The target was a UspA (universal stress protein A) domain-containing protein from Oscillatoria, possibly a single domain of it. The site was a largely hydrophobic helical surface with its adjoining loops, and the binder was a 113-residue nanobody.

Target sequence: MAEILLVLTNPYGYEKALHLAFEEAKQADSLFRVTFIIDPEALDDLMRDLGENGWLGIGSRRSLQISMMEGYRALATDILEEVTRRAVSLGIAVKTEVNEEGIRSYLSGLGTPGPEKIFVSGSHALGPLIQTLDCPLEWLPED

Starting nanobody: DVQLQASGGGSVQAGGSLRLSCVASQNVKYFIAIGWYRQVPGSQRERVALILLQYIDYAGSVEGRFTISRDNAKNSIYLQMNNLKPEDSAVYYCRAKTSGDYWGQGTQVTVSS

The predicted pose of the binder on its target:
């Protein structure tokens, strides 16, 4: 039984990638897995960017880090619930996961046999990292 | 692109209340950050309220008086302003962070003594 994996790394801009992954899973009559990766380093970069652009004041960084991770988990869960509803409406069997390791670690930890096809979606800034991966995947940057 | 349209400003006497609204062209449920800023002529914009995912913060000068919120069903962001003071008079702007960083046009709040 073939399995299609879609990896999401941003809460937006993934509609093209989702559409293509659905079409692939439907045509192959495959199992479909969607993993939302919350990369701790990417989260730190986001916090830095927000601080540099006047979003954050002088305040406790410790409670902010905890709150941001919790908020990102909740957002990822909501997205995966919506993806699940859409998969069900298309007759596609789906499994979802929120994963909190970096994309390189996640992909190298995939078991054997691995997915038949891997799609990865994320910000254009992720492109250089994707090019360094030793994993056959299709890169579908944010819309 | 996200388009933001702010409204609800006006004139009020000190001690009064106003509610600012900001309607977004896209689903606010997925915005990373949402904020309200204000600016008086000759000064830089200052942040008065922030929602960052589930974290909420306020400027000290408005804490306890202002409340930021969002309504996902209406794609709207609000700032409830109570016990207004003359020093709250400013142009207020909503701001949103997604992949980009977007501002609404301002809405004037004037508080008279």
């Amino acid at each position: 039984m073939a399995e299609i994996l879609l990896v999401l790394t941003n809460p937006y801009g993934y509609e093209k990638a989702l559409h293509l992954a659905f079409e692939e899973a439907k045509q192959a009559d495959s199992l479909f897995r969607v993993t939302f990766i919350i990369d701790p380093e990417a989260l730190d970069d986001l916090m830095r960017d927000l601080g540099e652009n006047g979003w954050l004041g002088i305040g406790s960084r410790r409670s902010l880090q905890i709150s941001m991770m919790e908020g990102y988990r909740a957002l990822a869960t909501d997205i995966l619930e919506e993806v699940t509803r859409r998969a069900v409406s298309l007759g596609i069997a789906v499994k979802t996961e929120v994963n909190e390791e970096g994309i390189r670690s996640y992909l190298s930890g995939l078991g054997t046999p691995g997915p038949e096809k891997i799609f990865v979606s994320g910000s254009h800034a992720l492109g250089p990292l994707i090019q360094t991966l030793d994993c056959p995947l299709e890169w579908l940057p944010e819309d | 692109d996200v388009q933001l349209q702010a409204s609800g400003g006006g004139s009020v006497q000190a001690g009064g209340s106003l509610r600012l609204s900001c309607v977004a062209s896209q689903n606010v449920k997925y915005f990373i950050a949402i904020g309200w800023y204000r600016q008086v002529p000759g000064s830089q914009r200052e942040r008065v309220a922030l929602i960052l995912l589930q974290y909420i913060d306020y400027a000290g000068s408005v804490e306890g008086r202002f409340t930021i919120s969002r309504d996902n069903a209406k794609n709207s962001i609000y700032l409830q302003m109570n016990n207004l003071k003359p020093e709250d008079s400013a142009v207020y702007y909503c701001r949103a962070k997604t992949s980009g960083d977007y501002w609404g046009q301002g809405t004037q709040v004037t508080v008279s003594s």

All structures and binding outcomes here came from prediction rather than experiment. Residues are numbered sequentially along each chain, not by an antibody scheme, and all mutations were in the binder.

In the starting model, binder CDR1 lay against target Tyr12, Tyr72, Leu75, Asp78 and Ile79, while CDR2 covered target Leu50 and the helix from Leu64 to Tyr72. Side chains from all three CDRs surrounded target Trp55. This design served as the first working design.

The variant combining Y55T, R95S and A96V scored far below the starting design. In CDR2, threonine gave up the tyrosine's contact with target Leu64 and only grazed Ser67. In CDR3, Ser95 stayed against target Trp55 but lacked the arginine's hydrogen bond to the Asn53 backbone, while position 96 remained marginal. Shorter side chains may have left the interface underfilled, although no single mutation could be blamed.

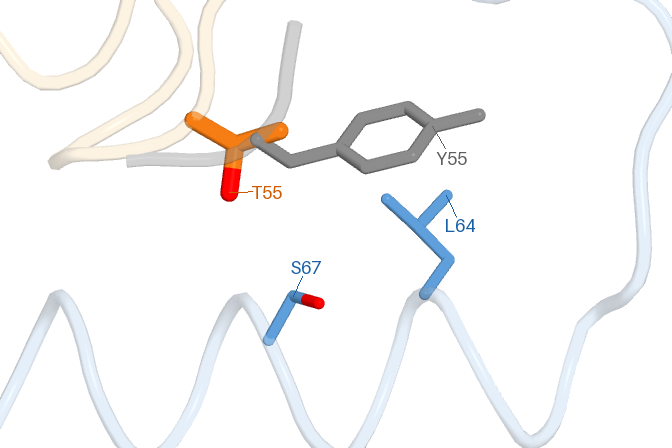
Y55T beside target Leu64 and Ser67, with the old side chain gray, the new one orange and target residues blue. In every panel, a dashed line is a polar contact in that particular model; some don't hold up in repeat predictions, and the text doesn't count them.

K97R left predicted affinity essentially unchanged and was not retained. Like lysine, arginine at this CDR3 position formed a salt bridge with target Asp49 and rested against target Leu50 and Trp55. Both offer a positive charge on a long aliphatic stem, which presumably made them interchangeable.

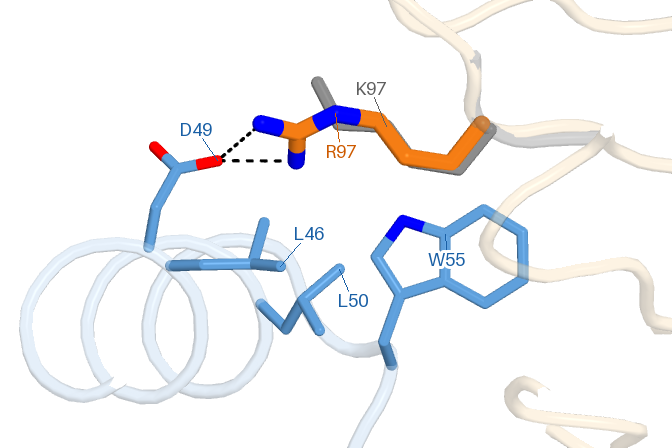
K97R with target Leu46, Asp49, Leu50 and Trp55.

With A96L and D101P together in CDR3, predicted affinity fell sharply. Binder Ala96 had hardly reached target Trp55, whereas Asp101 had lain against it and hydrogen-bonded to it. Proline cannot reproduce that side-chain bond and may have distorted the loop, but the variant could not be placed reliably on the target, so its contacts were unknown.

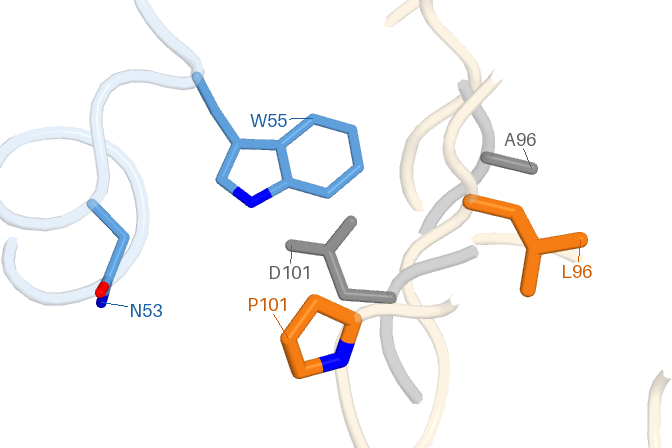
D101P and A96L with target Asn53 and Trp55.

Y30R, in CDR1, outperformed the working design in silico. Arginine kept the tyrosine's contacts with target Leu75 and Ile79, added salt bridges to Asp78 and Glu82, and hydrogen-bonded to Tyr14 and, through the backbone, to Tyr12. Neighbouring binder Lys29 also paired with target Asp78. Positive charge appeared to suit this acidic edge, and the variant became the working design.

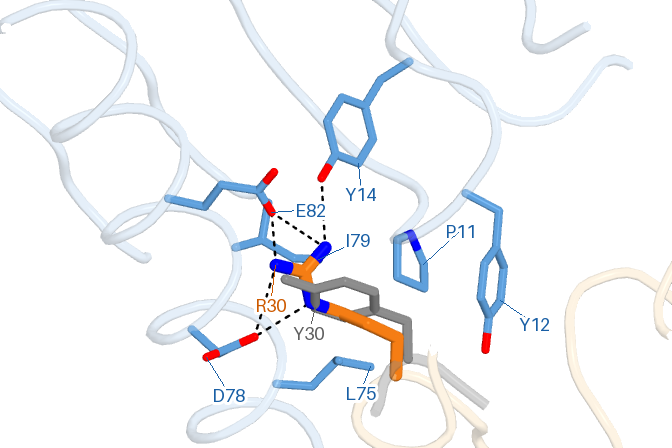
Y30R with target Pro11, Tyr12, Tyr14, Leu75, Asp78, Ile79 and Glu82.

A variant carrying A33I and G35S in CDR1 and R95Q in CDR3 was a much poorer predicted binder. The nanobody shifted, Ile33 met target Leu46 instead of Trp55, and neither Ser35 nor Gln95 held a stable contact. Binder framework residues Tyr37 and Arg47 lost their hydrogen bonds to the backbone of target Gly54 and Trp55, respectively. Together, the mutations seemed to disrupt the pocket around the tryptophan.

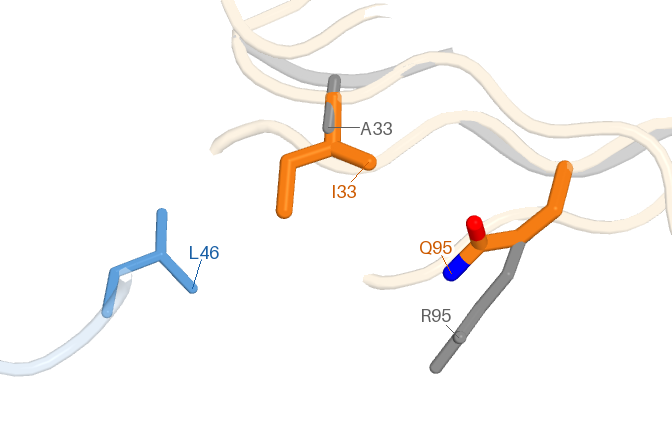
R95Q and A33I with target Leu46, the old binder superimposed on the new pose.

Pairing F31Y with R95F was predicted to diminish binding greatly. CDR1 position 31 lost its faint contact with target Tyr12, and Phe95 lay against target Leu50 in place of the arginine's interactions with Asn53 and Trp55. The pose moved, separating binder Ala33 from target Trp55. A rigid ring at position 95 may have fitted poorly there, but its effect was not isolated.

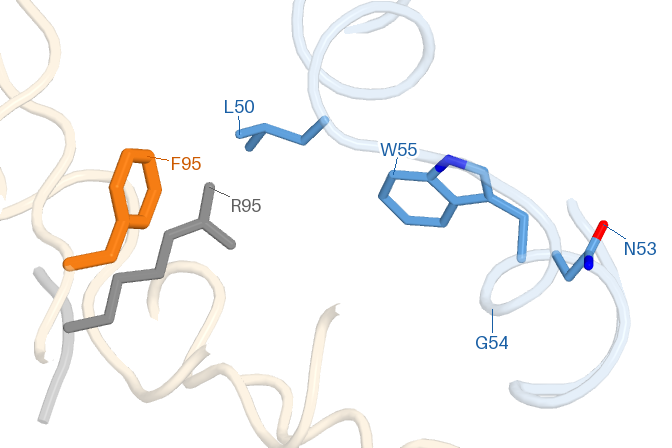
R95F with target Leu50, Asn53, Gly54 and Trp55.

The R30Y and Q54R variant underperformed in silico. Restoring tyrosine preserved the contacts with target Leu75 and Ile79 but removed the arginine's salt bridges and hydrogen bonds, along with the salt bridge from binder Lys29. In CDR2, Arg54 kept the contact with target Gly71 and extended to Ala74, neither of which offers a countercharge. The lost polar network was the likelier cause.

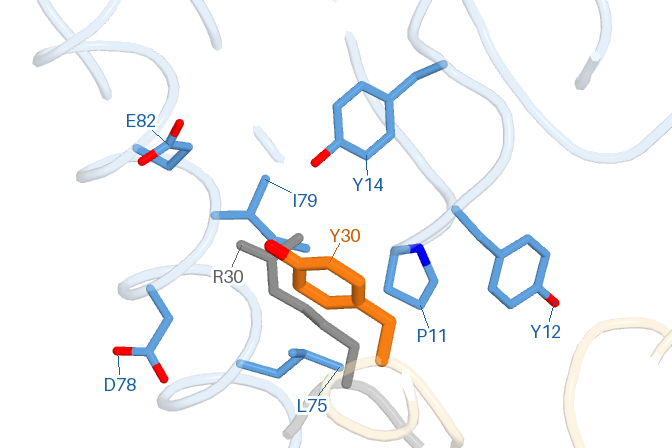
R30Y with target Pro11, Tyr12, Tyr14, Leu75, Asp78, Ile79 and Glu82.

Introducing K29Y, I32W and S99Y gave a variant that scored well below the working design. In an altered pose, Tyr29 exchanged the salt bridge with target Asp78 for contact with Tyr12. Trp32 kept only target Leu46, losing Tyr12 and Tyr72, and Tyr99 moved from target Tyr12 to Ser123. The added aromatic bulk may have displaced CDR1, since binder Arg30 also lost its hydrogen bonds.

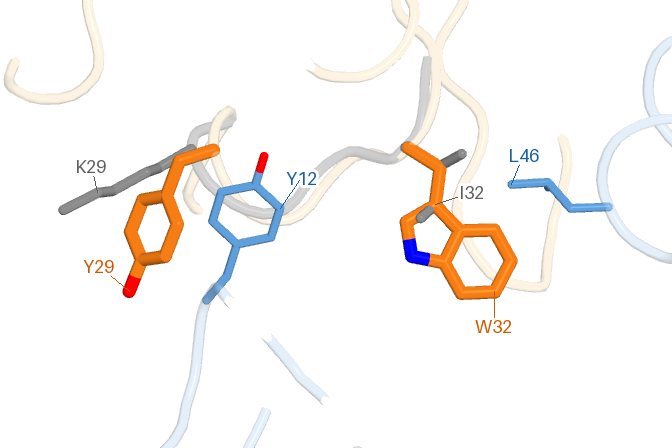
I32W and K29Y with target Tyr12 and Leu46, the old binder superimposed on the new pose.

Predicted affinity rose when Y55F, R95A and K97R were combined. The nanobody adopted a different pose, in which Phe55 lay against target Met68, Gly71, Tyr72 and Leu75 rather than Leu64. Ala95 gave up the hydrogen bond to target Asn53 but stayed against Trp55, and Arg97 maintained the Asp49 salt bridge. Binder Tyr37 now contacted target Trp55 and hydrogen-bonded to its backbone, while binder Leu52 gained target Met47.

Closer hydrophobic packing apparently outweighed the loss of the Lys29 salt bridge and Arg30 hydrogen bonds in CDR1. K97R had been neutral alone, which pointed toward the other mutations without separating them. All three were carried forward.

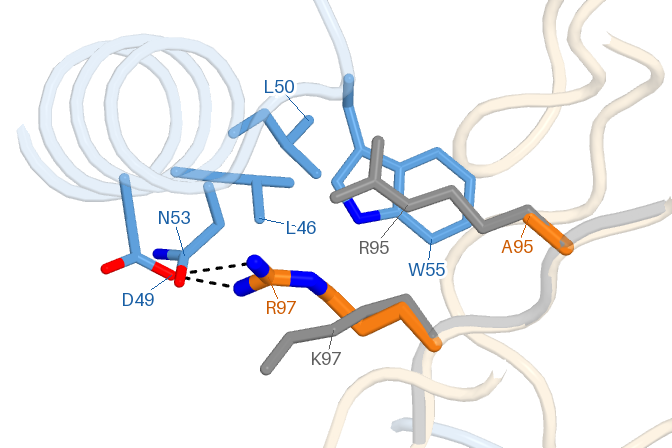
K97R and R95A with target Leu46, Asp49, Leu50, Asn53 and Trp55, the old binder superimposed on the new pose.

Adding Q54G and G100S produced a better predicted binder. In the new pose, binder Gln54 had contacted target Asn10, Pro11 and Tyr12 and hydrogen-bonded to Tyr72. Glycine merely brushed target Tyr12, but the adjacent binder Phe55 now reached that ring, perhaps through extra room or backbone flexibility. CDR3 position 100 made no lasting contact before or after, though an indirect effect could not be excluded. Both mutations entered the working design.

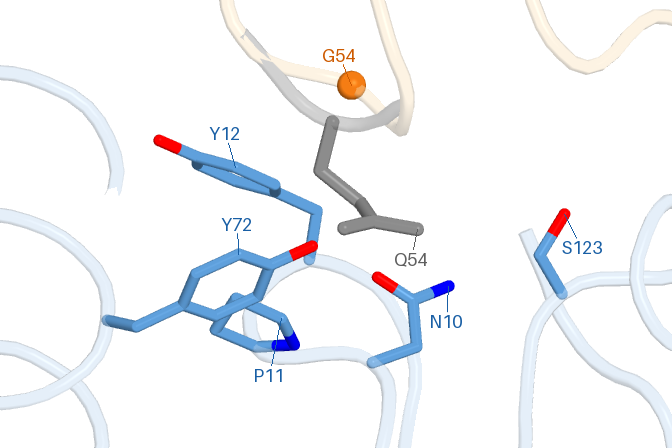
Q54G with target Asn10, Pro11, Tyr12, Tyr72 and Ser123.

D101F alone caused a steep fall in predicted affinity. Phenylalanine spread across target Asp49, Leu50, Asn53 and Trp55, but could not supply the aspartate's hydrogen bond to Trp55. Elsewhere, binder Phe55 slipped from target Tyr12 and Gly71 toward Leu64 and Ser67, and binder Leu52 left Met47. A small hydrogen-bond acceptor seemed more valuable here than broader nonpolar contact.

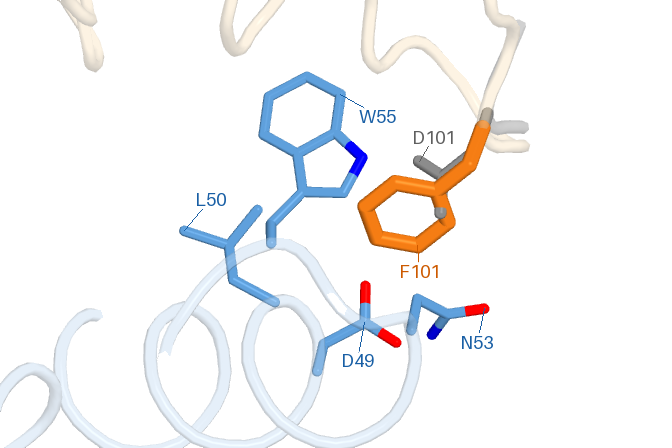
D101F with target Asp49, Leu50, Asn53 and Trp55.

The CDR2 variant L52M underperformed by a wide margin in silico. Leucine had sat among target Met47, Leu50 and Met68, whereas methionine turned to Trp55 and Leu56. The pose shifted, restoring some earlier CDR1 contacts but parting binder Phe55 from target Tyr12 and breaking the hydrogen bond from binder Tyr37. Both side chains are hydrophobic, so leucine's compact, branched shape probably mattered.

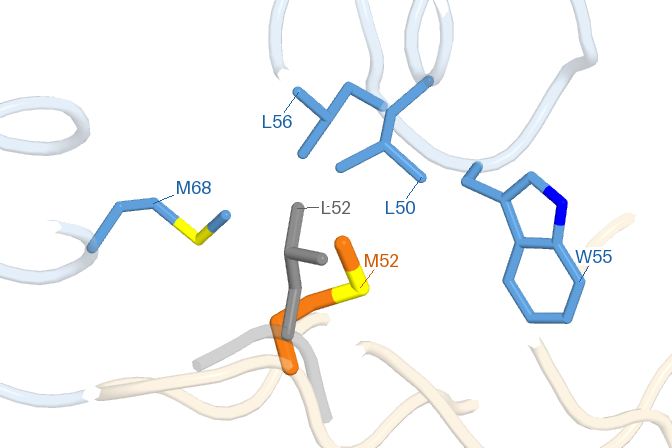
L52M with target Leu50, Trp55, Leu56 and Met68, the old binder superimposed on the new pose.

Combining L52M with F55L likewise scored far below the working design. Met52 again faced target Trp55 and Leu56 in a shifted pose. Leu55 retained target Met68 but traded Tyr12, Gly71 and Tyr72 for Leu64 and Ser67. Because L52M alone had been so unfavourable, any additional cost of removing the aromatic ring was unclear.

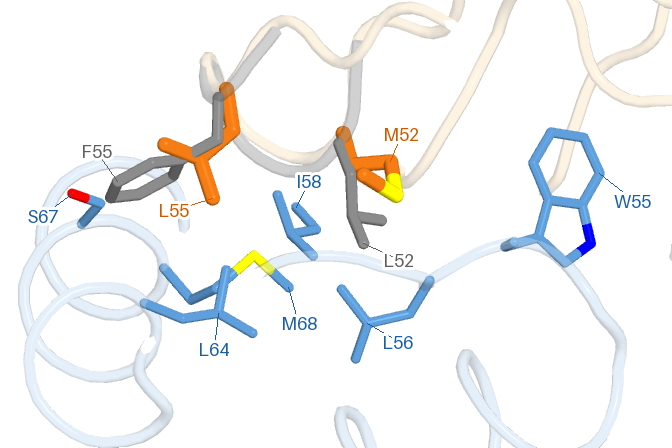
F55L and L52M with target Trp55, Leu56, Ile58, Leu64, Ser67 and Met68, the old binder superimposed on the new pose.

F31L scored about level with the working design and was not adopted. Phenylalanine had only skimmed target Ala125, and leucine lay just as loosely by Ser123 and Ala125. Binder Arg30 picked up target His124, Ala125 and Pro128 as Lys29 lost His124, suggesting that this edge could rearrange at little cost.

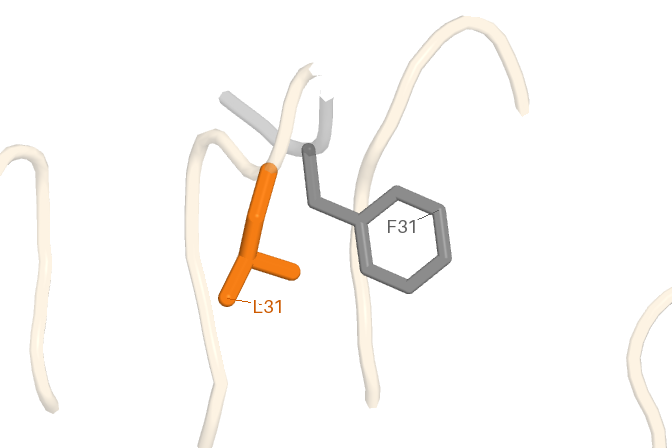
F31L, with no target residue near enough to be drawn.

The reversion F55Y was predicted to diminish binding severely. Tyrosine left target Tyr12, Met68, Gly71 and Tyr72 and returned to Leu64 and Ser67. As the pose shifted, earlier CDR1 contacts reappeared, while binder Leu52 lost target Met47 and binder Tyr37 lost its hydrogen bond. The added hydroxyl was probably hard to accommodate where the phenyl ring had sat. This single mutation showed that Phe55 mattered to the modelled interface in this background.

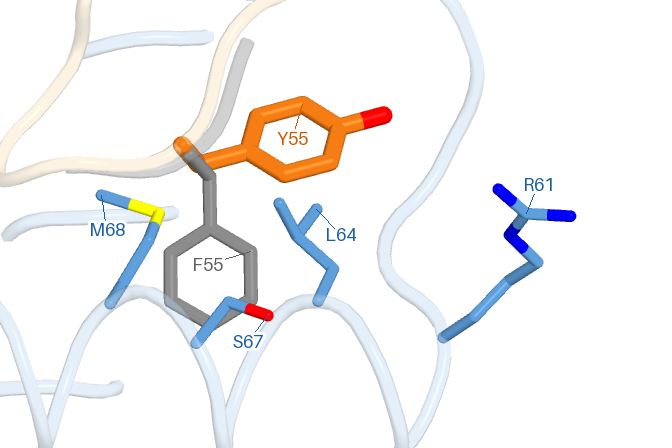
F55Y with target Arg61, Leu64, Ser67 and Met68, the old binder superimposed on the new pose.

The best design overall carried Y30R, Q54G, Y55F, R95A, K97R and G100S. It was a far better predicted binder than the start, and its interface was modelled with confidence.

Final nanobody: DVQLQASGGGSVQAGGSLRLSCVASQNVKRFIAIGWYRQVPGSQRERVALILLGFIDYAGSVEGRFTISRDNAKNSIYLQMNNLKPEDSAVYYCAARTSSDYWGQGTQVTVSS

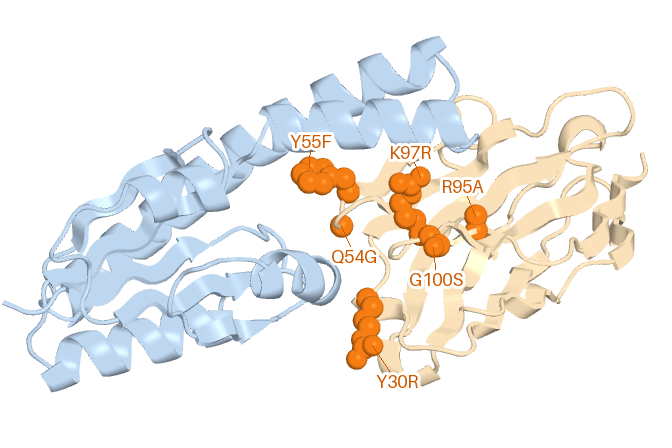
The final complex, with the target pale blue, the binder pale orange and side chains that differ from the start as orange spheres.

The predictions favoured a binder that enclosed target Trp55, here with Ala33, Tyr37, Leu50, Ala95, Arg97, Asp101 and Trp103. Within that pocket they preferred a small hydrogen-bond acceptor at 101 and a long cation at 97 to pair with target Asp49. Alanine served at 95, although it was never tested alone. On the hydrophobic surface around target Met68, they favoured branched leucine at binder position 52 and phenylalanine at 55, the latter reaching target Tyr12 and Tyr72 with glycine beside it at 54. Arginine at binder position 30 helped in the earlier pose, but its polar network was absent from the final one.

The computed results argued most directly against methionine at binder position 52, tyrosine at 55 and phenylalanine at 101. Proline at 101 and added bulk at 29, 32, 33, 96 or 99 appeared only in poorly scoring combinations and so warranted caution. Overall, the models rewarded a close fit around target Trp55 and Met68 more than additional polar contacts at the rim.